Reading a helical protease surface through a designed binder

Picture the surface first: a patch of helices on the target, greasy in the middle, with polar and acidic side chains around it and a tyrosine in a loop at one edge. The target is the ribosomal processing cysteine protease Prp from Anaerosporobacter, possibly one domain of it. The binder is a small helical protein that lays its second and third helices, and the loop between them, across this patch. Every structure and every ranking here is computed, not measured, so each statement about binding is a prediction.

Target sequence: MTRITPIKEKNKLVGFKLDGHASFRNCGYDIVCAAISCLSINMINSLQEIAHKEVDVYQGNGFVEYRLHDKPSIQSNILLESARLGYMSIAEEYPNNIEYKRK

Starting binder sequence: SLEEEAKEAEEELREVANKIVDTFKELGDEEAAEVQKRNYAAKEKVVRSFDTDEEKIGLAKLLKKARELFLKLLEEVKAAQ

Structure prediction before any mutation:
Amino acid sequence: MTRITPIKEKNKLVGFKLDGHASFRNCGYDIVCAAISCLSINMINSLQEIAHKEVDVYQGNGFVEYRLHDKPSIQSNILLESARLGYMSIAEEYPNNIEYKRK
Amino acid sequence: SLEEEAKEAEEELREVANKIVDTFKELGDEEAAEVQKRNYAAKEKVVRSFDTDEEKIGLAKLLKKARELFLKLLEEVKAAQ
């Protein structure tokens, strides 16, 4: 099971932690893992190339995390909100695979 | 057939991706439109990497649903301008 937790700074969404997700690359034949990884990678690229933000990506023992390095902007807020909606949608459809944590 | 269903699911994902690209163009952000074209190409590659039509269908539908939510948010932004 992957637990997705929003990361907030000063009550603003700045990123996500995906606990139970070893990397964005090696999902094997797990389509739910692949969907989450695709969503996450596309969001990182969009934050970098559309919102022009630096994005910190961390990998630890059994987790992956990405978050804005720079201050949020209107564009980064919209993009990150779209990611939140996407994660919640996948978690709703596959509750045994994905849990979206509000905190 | 499952093969036909997989092709249709992939086409539907493409259609949503194209609408997102067009929405950014209508907002006057050609740079964002190009980023979304590249993001779609990456999704298409991942879908094609799966061996079975059932896996391709499932993944394409999950990605499409997430992209429809993004499109709806973008349309709300456009309408507010």

On the target, Ile31, Ala34, Ala35 and Cys38 form much of the greasy middle. Asn42, Ser46 and Glu49 offer polar partners, Ile50 adds a greasy spot beside them, and Tyr29 sits at the loop edge. Further along lie Ile78, Ser82, Leu85 and Glu93. In the starting binder, helix 2 faces the polar stretch, with Asn39 and Gln36 hydrogen bonding to Ser46 and Arg38 forming a salt bridge with Glu49. Helix 3 brings a row of leucines to the greasy one.

What happens if the binder's Ala42 to Gln joins Phe50 to Met? Ala42, on helix 2, only brushes the target's Asn42, while Phe50, in the loop, lies against Tyr29, Ile31 and Ala34. This mutant ranks far better and becomes the best design so far. Gln42 now hydrogen bonds to the target's Asn42, and Met50 keeps only Tyr29. Binder Asn39 also gains a hydrogen bond to the backbone of Asn42. A polar side chain meeting a polar neighbor probably helps, but the two mutations are not separated.

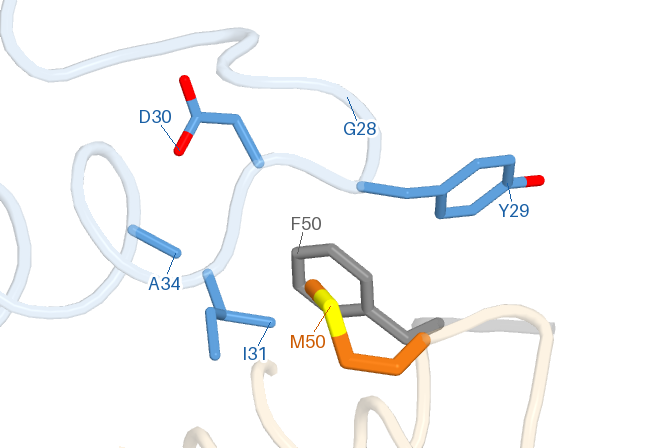
Phe50 to Met in the binder, near the target's Tyr29, Ile31 and Ala34, with the old side chain gray, the new one orange and the target's residues blue. In every panel, a dashed line is a polar contact in that particular model; the text counts only contacts that most of the models share.

Next, can helix 3 take two aromatics, Glu55 to Phe and Leu69 to Tyr? Glu55 rests against Tyr29 and Ile31, and Leu69 against Leu85. The mutant ranks far worse, so the best design so far stands. The model no longer settles on a trustworthy placement for the binder, leaving no new contacts to read. Added aromatic bulk may be hard to fit, though which mutation matters more is unknown.

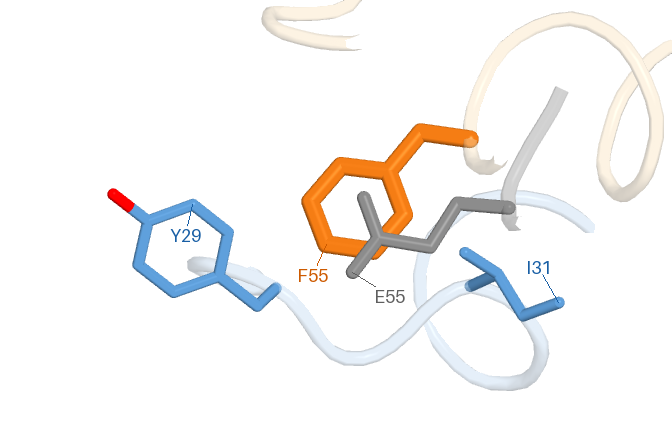
Glu55 to Phe in the binder, beside the target's Tyr29 and Ile31.

Suppose only one residue changes, Leu59 to Phe. Leu59 sits on helix 3 over Ile31, Ala34 and Ala35: does a larger greasy ring serve there? It ranks far worse, and the best design so far is kept. Again the predicted placement is lost. Since this mutation stands alone, the result belongs to it, and the likely reason is size: a ring may be too bulky over this part of the target.

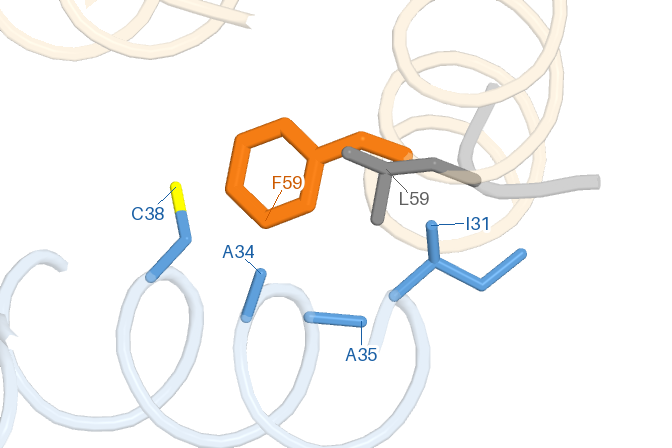
Leu59 to Phe in the binder, over the target's Ile31, Ala34, Ala35 and Cys38.

Does a ring with a hydroxyl group do any differently? Here Leu59 to Tyr comes with Leu69 to Val, which trims the side chain facing Leu85; Leu59 still covers Ile31, Ala34 and Ala35. This mutant also ranks far worse, nothing is carried forward, and no reliable placement emerges. Bulk at 59 is again a plausible cause, but the change at 69 could contribute.

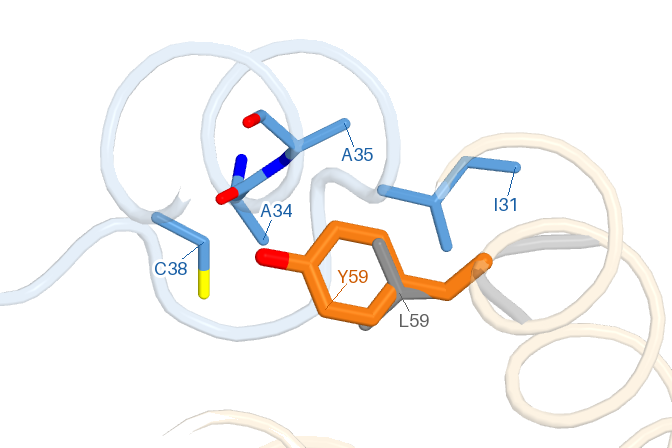
Leu59 to Tyr, laid onto the earlier design's pose, near the target's Ile31, Ala34, Ala35 and Cys38.

Now consider charge at the edge: what does Glu55 to Lys do, where the glutamate touches Tyr29 and Ile31? It ranks better, and Lys55 joins the best design so far. Lysine touches the same two residues, while binder Leu62 loses its contact with Ile90. The contacts alone don't explain the gain; perhaps the lysine's long greasy stem suits these neighbors while its charge stays in water.

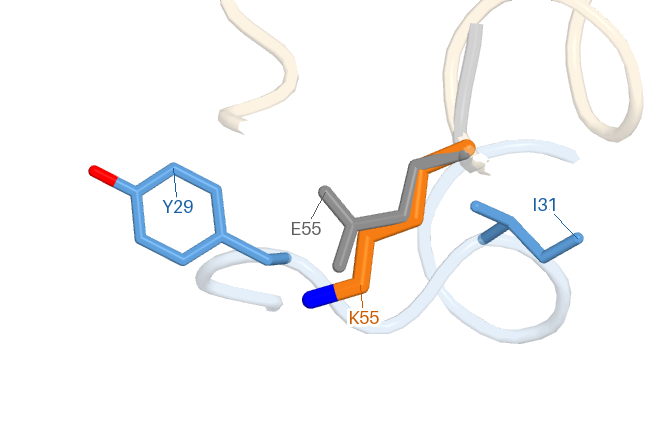
Glu55 to Lys in the binder, beside the target's Tyr29 and Ile31.

What if position 59 gets smaller instead of larger? Leu59 to Val is paired with Lys43 to Gln. Leu59 covers Ile31, Ala34 and Ala35; Lys43, on helix 2, hydrogen bonds to the target's Asn42. The pair ranks better, and both mutations are carried forward. Val59 keeps Ile31 and Ala35, Gln43 keeps its hydrogen bond and adds contact with Cys38, and Leu62 regains Ile90. A compact greasy residue at 59 seems to suit the site, though the pair shares the credit.

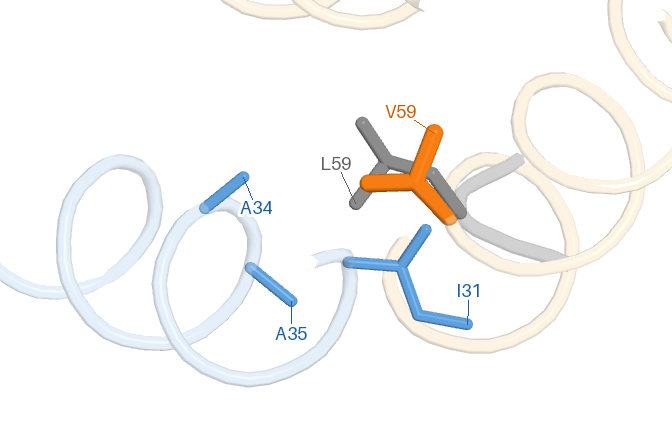
Leu59 to Val in the binder, over the target's Ile31, Ala34 and Ala35.

Can a big ring at 69 make up for a smaller, more polar residue at 63? The mutations are Leu63 to Thr, where leucine rests on Ala35, and Leu69 to Trp, where leucine meets Leu85. The mutant ranks far worse, so the best design so far is unchanged. Trp69 still reaches Leu85, but Thr63 hardly meets Ala35, and Asn39 and Gln42 lose hydrogen bonds to the target's Asn42 and Ser46. Trp69's bulk may disturb the fit, but Thr63 could equally be to blame.

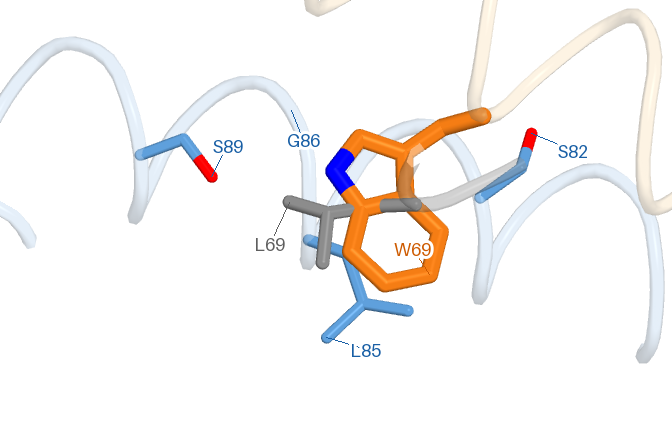
Leu69 to Trp in the binder, near the target's Ser82, Leu85, Gly86 and Ser89.

Is lysine as good as arginine beside an acid? Arg38 to Lys alters the salt bridge with Glu49, and Gly58 to Tyr adds a ring where glycine just grazes Ile31. This mutant ranks worse, and the best design so far stays. Tyr58 does lie against Ile31, but Lys38 holds no steady contact with the target. The lost charge pairing is a fair suspect, not a proven one, because Tyr58 arrives with it.

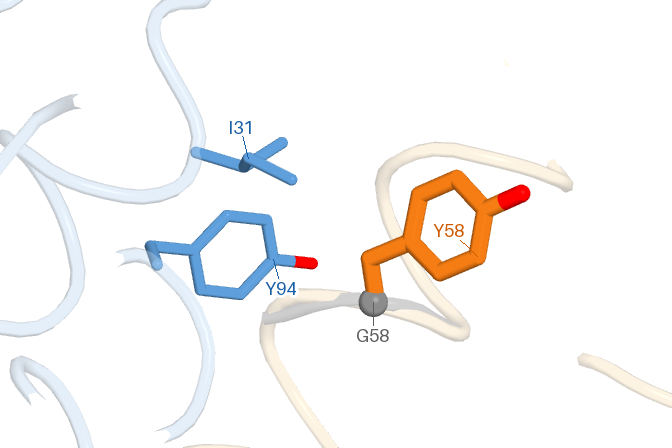
Gly58 to Tyr in the binder, near the target's Ile31 and Tyr94.

Would more grease on helix 3 help? Ala66 to Ile enlarges a residue that skims Leu39, Gly86 and Ser89, and Leu74 to Phe alters one that just reaches Ile78. The mutant ranks level with the best design so far, which is retained. Ile66 gains Leu39 and Ile90, while Phe74 finds no lasting partner. Asn39 and Gln42 also lose hydrogen bonds, so gains and losses may roughly cancel.

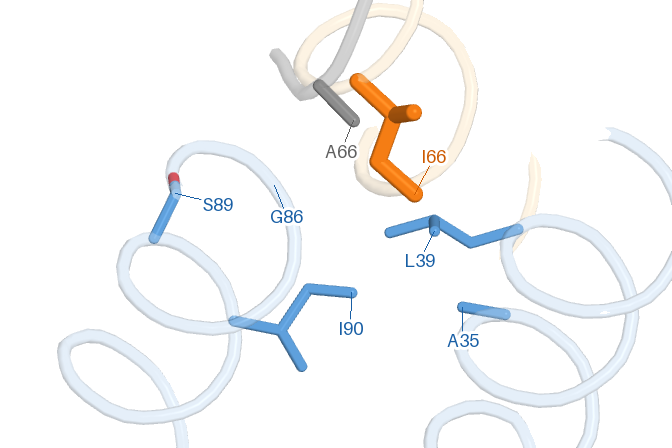
Ala66 to Ile in the binder, near the target's Ala35, Leu39, Gly86, Ser89 and Ile90.

And how much does the far end of helix 3 matter? Leu74 to Gln and Val77 to Ala both change residues near Ile78: Leu74 at its fringe, Val77 firmly against it. The ranking hardly moves, and neither mutation is kept. Gln74 and Ala77 make only slight contact, and Leu73 lets go of Ile78 too. This end probably adds little to the predicted binding.

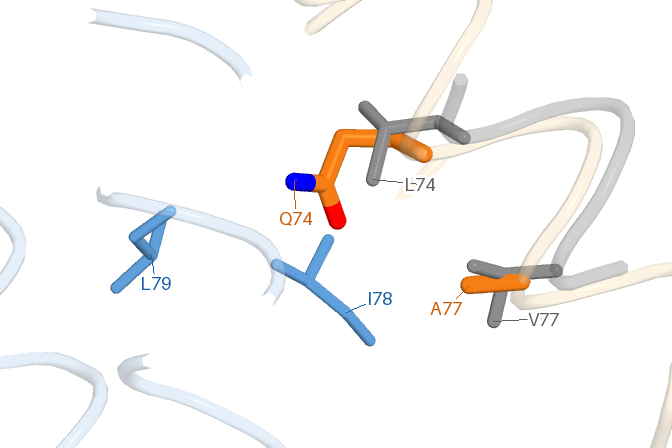
Val77 to Ala and Leu74 to Gln in the binder, near the target's Ile78 and Leu79.

Back on helix 2, what if Asn39 to Phe swaps a polar residue for a ring, alongside Glu31 to Asp? Asn39 hydrogen bonds to the target's Asn42 and Ser46, and Glu31 to His52. The mutant ranks far worse and is set aside. The binder shifts on the surface. Phe39 lies against Asn42, Met43, Ser46 and Leu79, with only its backbone hydrogen bonding to Asn42. Losing asparagine's polar side chain here is a likely cost, but Asp31 is present as well.

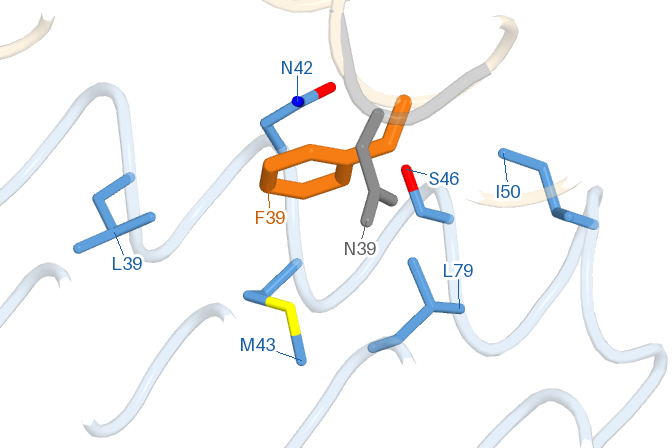
Asn39 to Phe, with the old binder laid onto the new pose, near the target's Asn42, Met43, Ser46 and Leu79.

Can Asp31 be judged in other company? Glu31 to Asp returns, now with Gln42 to Glu. Glu31 hydrogen bonds to His52 and Gln42 to the target's Asn42. This one ranks about even, and the best design so far remains. Both hydrogen bonds disappear: Asp31 has no steady contact, and Glu42 merely skims Cys38 and Asn42. Neither bond seems essential to the prediction, and suspicion for the previous fall leans toward Phe39.

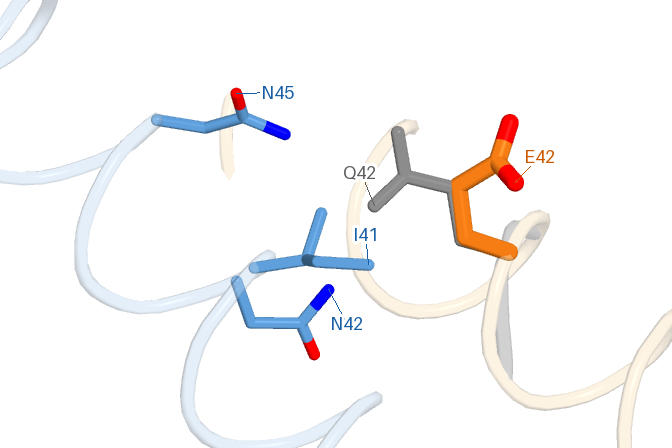
Gln42 to Glu in the binder, near the target's Ile41, Asn42 and Asn45.

Does reshaping the greasy residues matter if they stay greasy? Leu63 to Phe changes a residue on Ala35, and Leu73 to Ile one that touches Ile78, Glu81 and Ser82. There is no real change in rank, so neither is adopted. Phe63 spreads to Cys38 and Leu39, while Ile73 trades Ile78 for Leu85. Similar greasy character probably explains the tie.

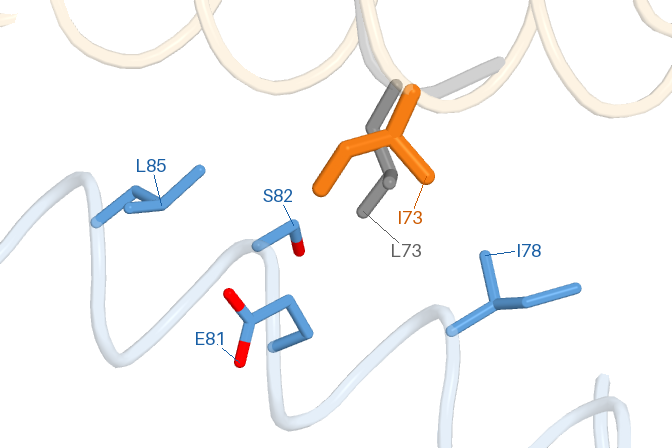
Leu73 to Ile in the binder, near the target's Ile78, Glu81, Ser82 and Leu85.

What of a larger, partly polar residue at 35? Val35 to Tyr replaces a side chain resting on Glu49 and Ile50, and Asp51 to Glu lengthens an acid beside Tyr29. The mutant ranks far worse, leaving the best design so far in place. Tyr35 hydrogen bonds to Asn45 but leaves Ile50, and Arg38 loses its salt bridge with Glu49. Glu51 still touches Tyr29. Tyrosine's size may upset its neighbors, though the pair was not split.

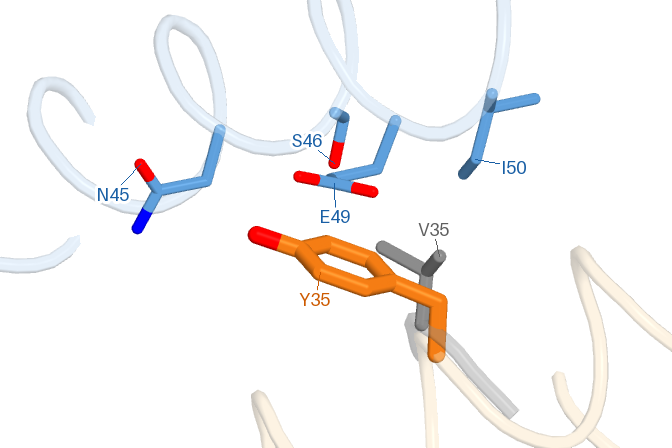
Val35 to Tyr in the binder, near the target's Asn45, Ser46, Glu49 and Ile50.

How long must the side chain at 43 be? Gln43 to Asn, alone, shortens a residue that touches Cys38 and hydrogen bonds to the target's Asn42. It ranks about the same and is not carried forward. Asn43 keeps both contacts, while Gln42 loses its hydrogen bond to Asn42. The shorter amide appears to do much the same job.

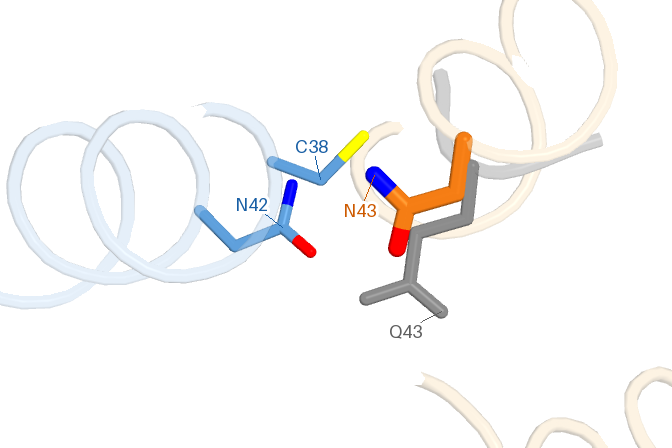
Gln43 to Asn in the binder, near the target's Cys38 and Asn42.

Finally, can charge and grease trade places? Lys65 to Leu changes a residue that barely meets Ser89, and Leu69 to Arg one that rests on Leu85. The result is a near tie, and the best design so far holds. Arg69 stays against Leu85 and adds a hydrogen bond to Ser89; Leu65 touches Glu93. Arginine's long stem and polar end may let it serve both neighbors.

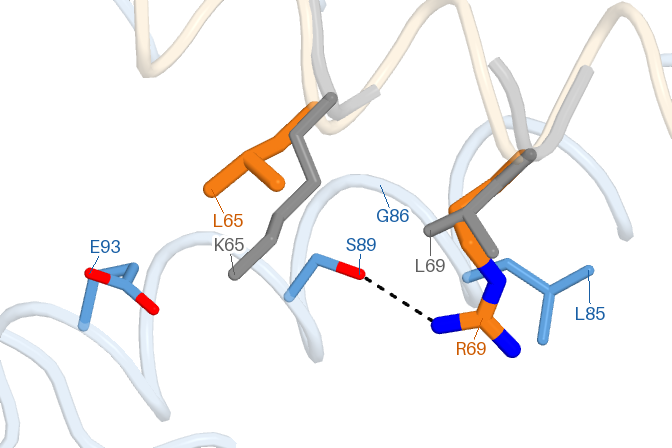
Leu69 to Arg and Lys65 to Leu in the binder, near the target's Leu85, Gly86, Ser89 and Glu93.

The best design overall therefore carries Gln42, Gln43, Met50, Lys55 and Val59, and it ranks far better than the start.

Final binder sequence: SLEEEAKEAEEELREVANKIVDTFKELGDEEAAEVQKRNYAQQEKVVRSMDTDEKKIGVAKLLKKARELFLKLLEEVKAAQ

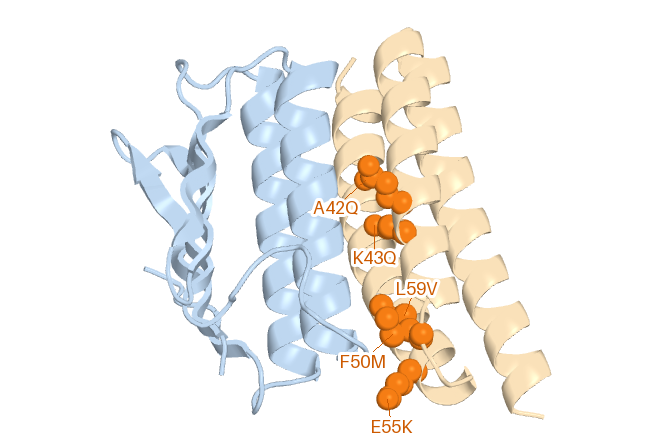
The whole final complex, with the target pale blue, the binder pale orange and the side chains that differ from the start shown as orange spheres.

So what does this target want? Over Ile31 and Ala35, the predictions favor a compact greasy residue at binder position 59, and they warn against aromatics: Phe fails alone, Tyr in company. At 55, beside Tyr29 and Ile31, lysine is favored over glutamate, while Phe appears only in a failed pair. Along the polar stretch, the predictions favor keeping Asn39 for Asn42 and Ser46, Arg38 for Glu49, and a modest greasy Val35 for Ile50, though every mutation at these three came with another. Gln42 and Met50 arrived together in a large gain, yet Glu42 later cost little.

Position 63 accepts Leu or Phe over Ala35, and Thr is doubtful. Position 69 accepts Leu, or Arg when Leu65 is present; Tyr, Val and Trp there all came in failed pairs. Positions 43, 73, 74 and 77 look forgiving of the changes tried. The safest reading is to match polar with polar around Asn42, keep the greasy center compact, and be wary of adding rings where the fit is already close.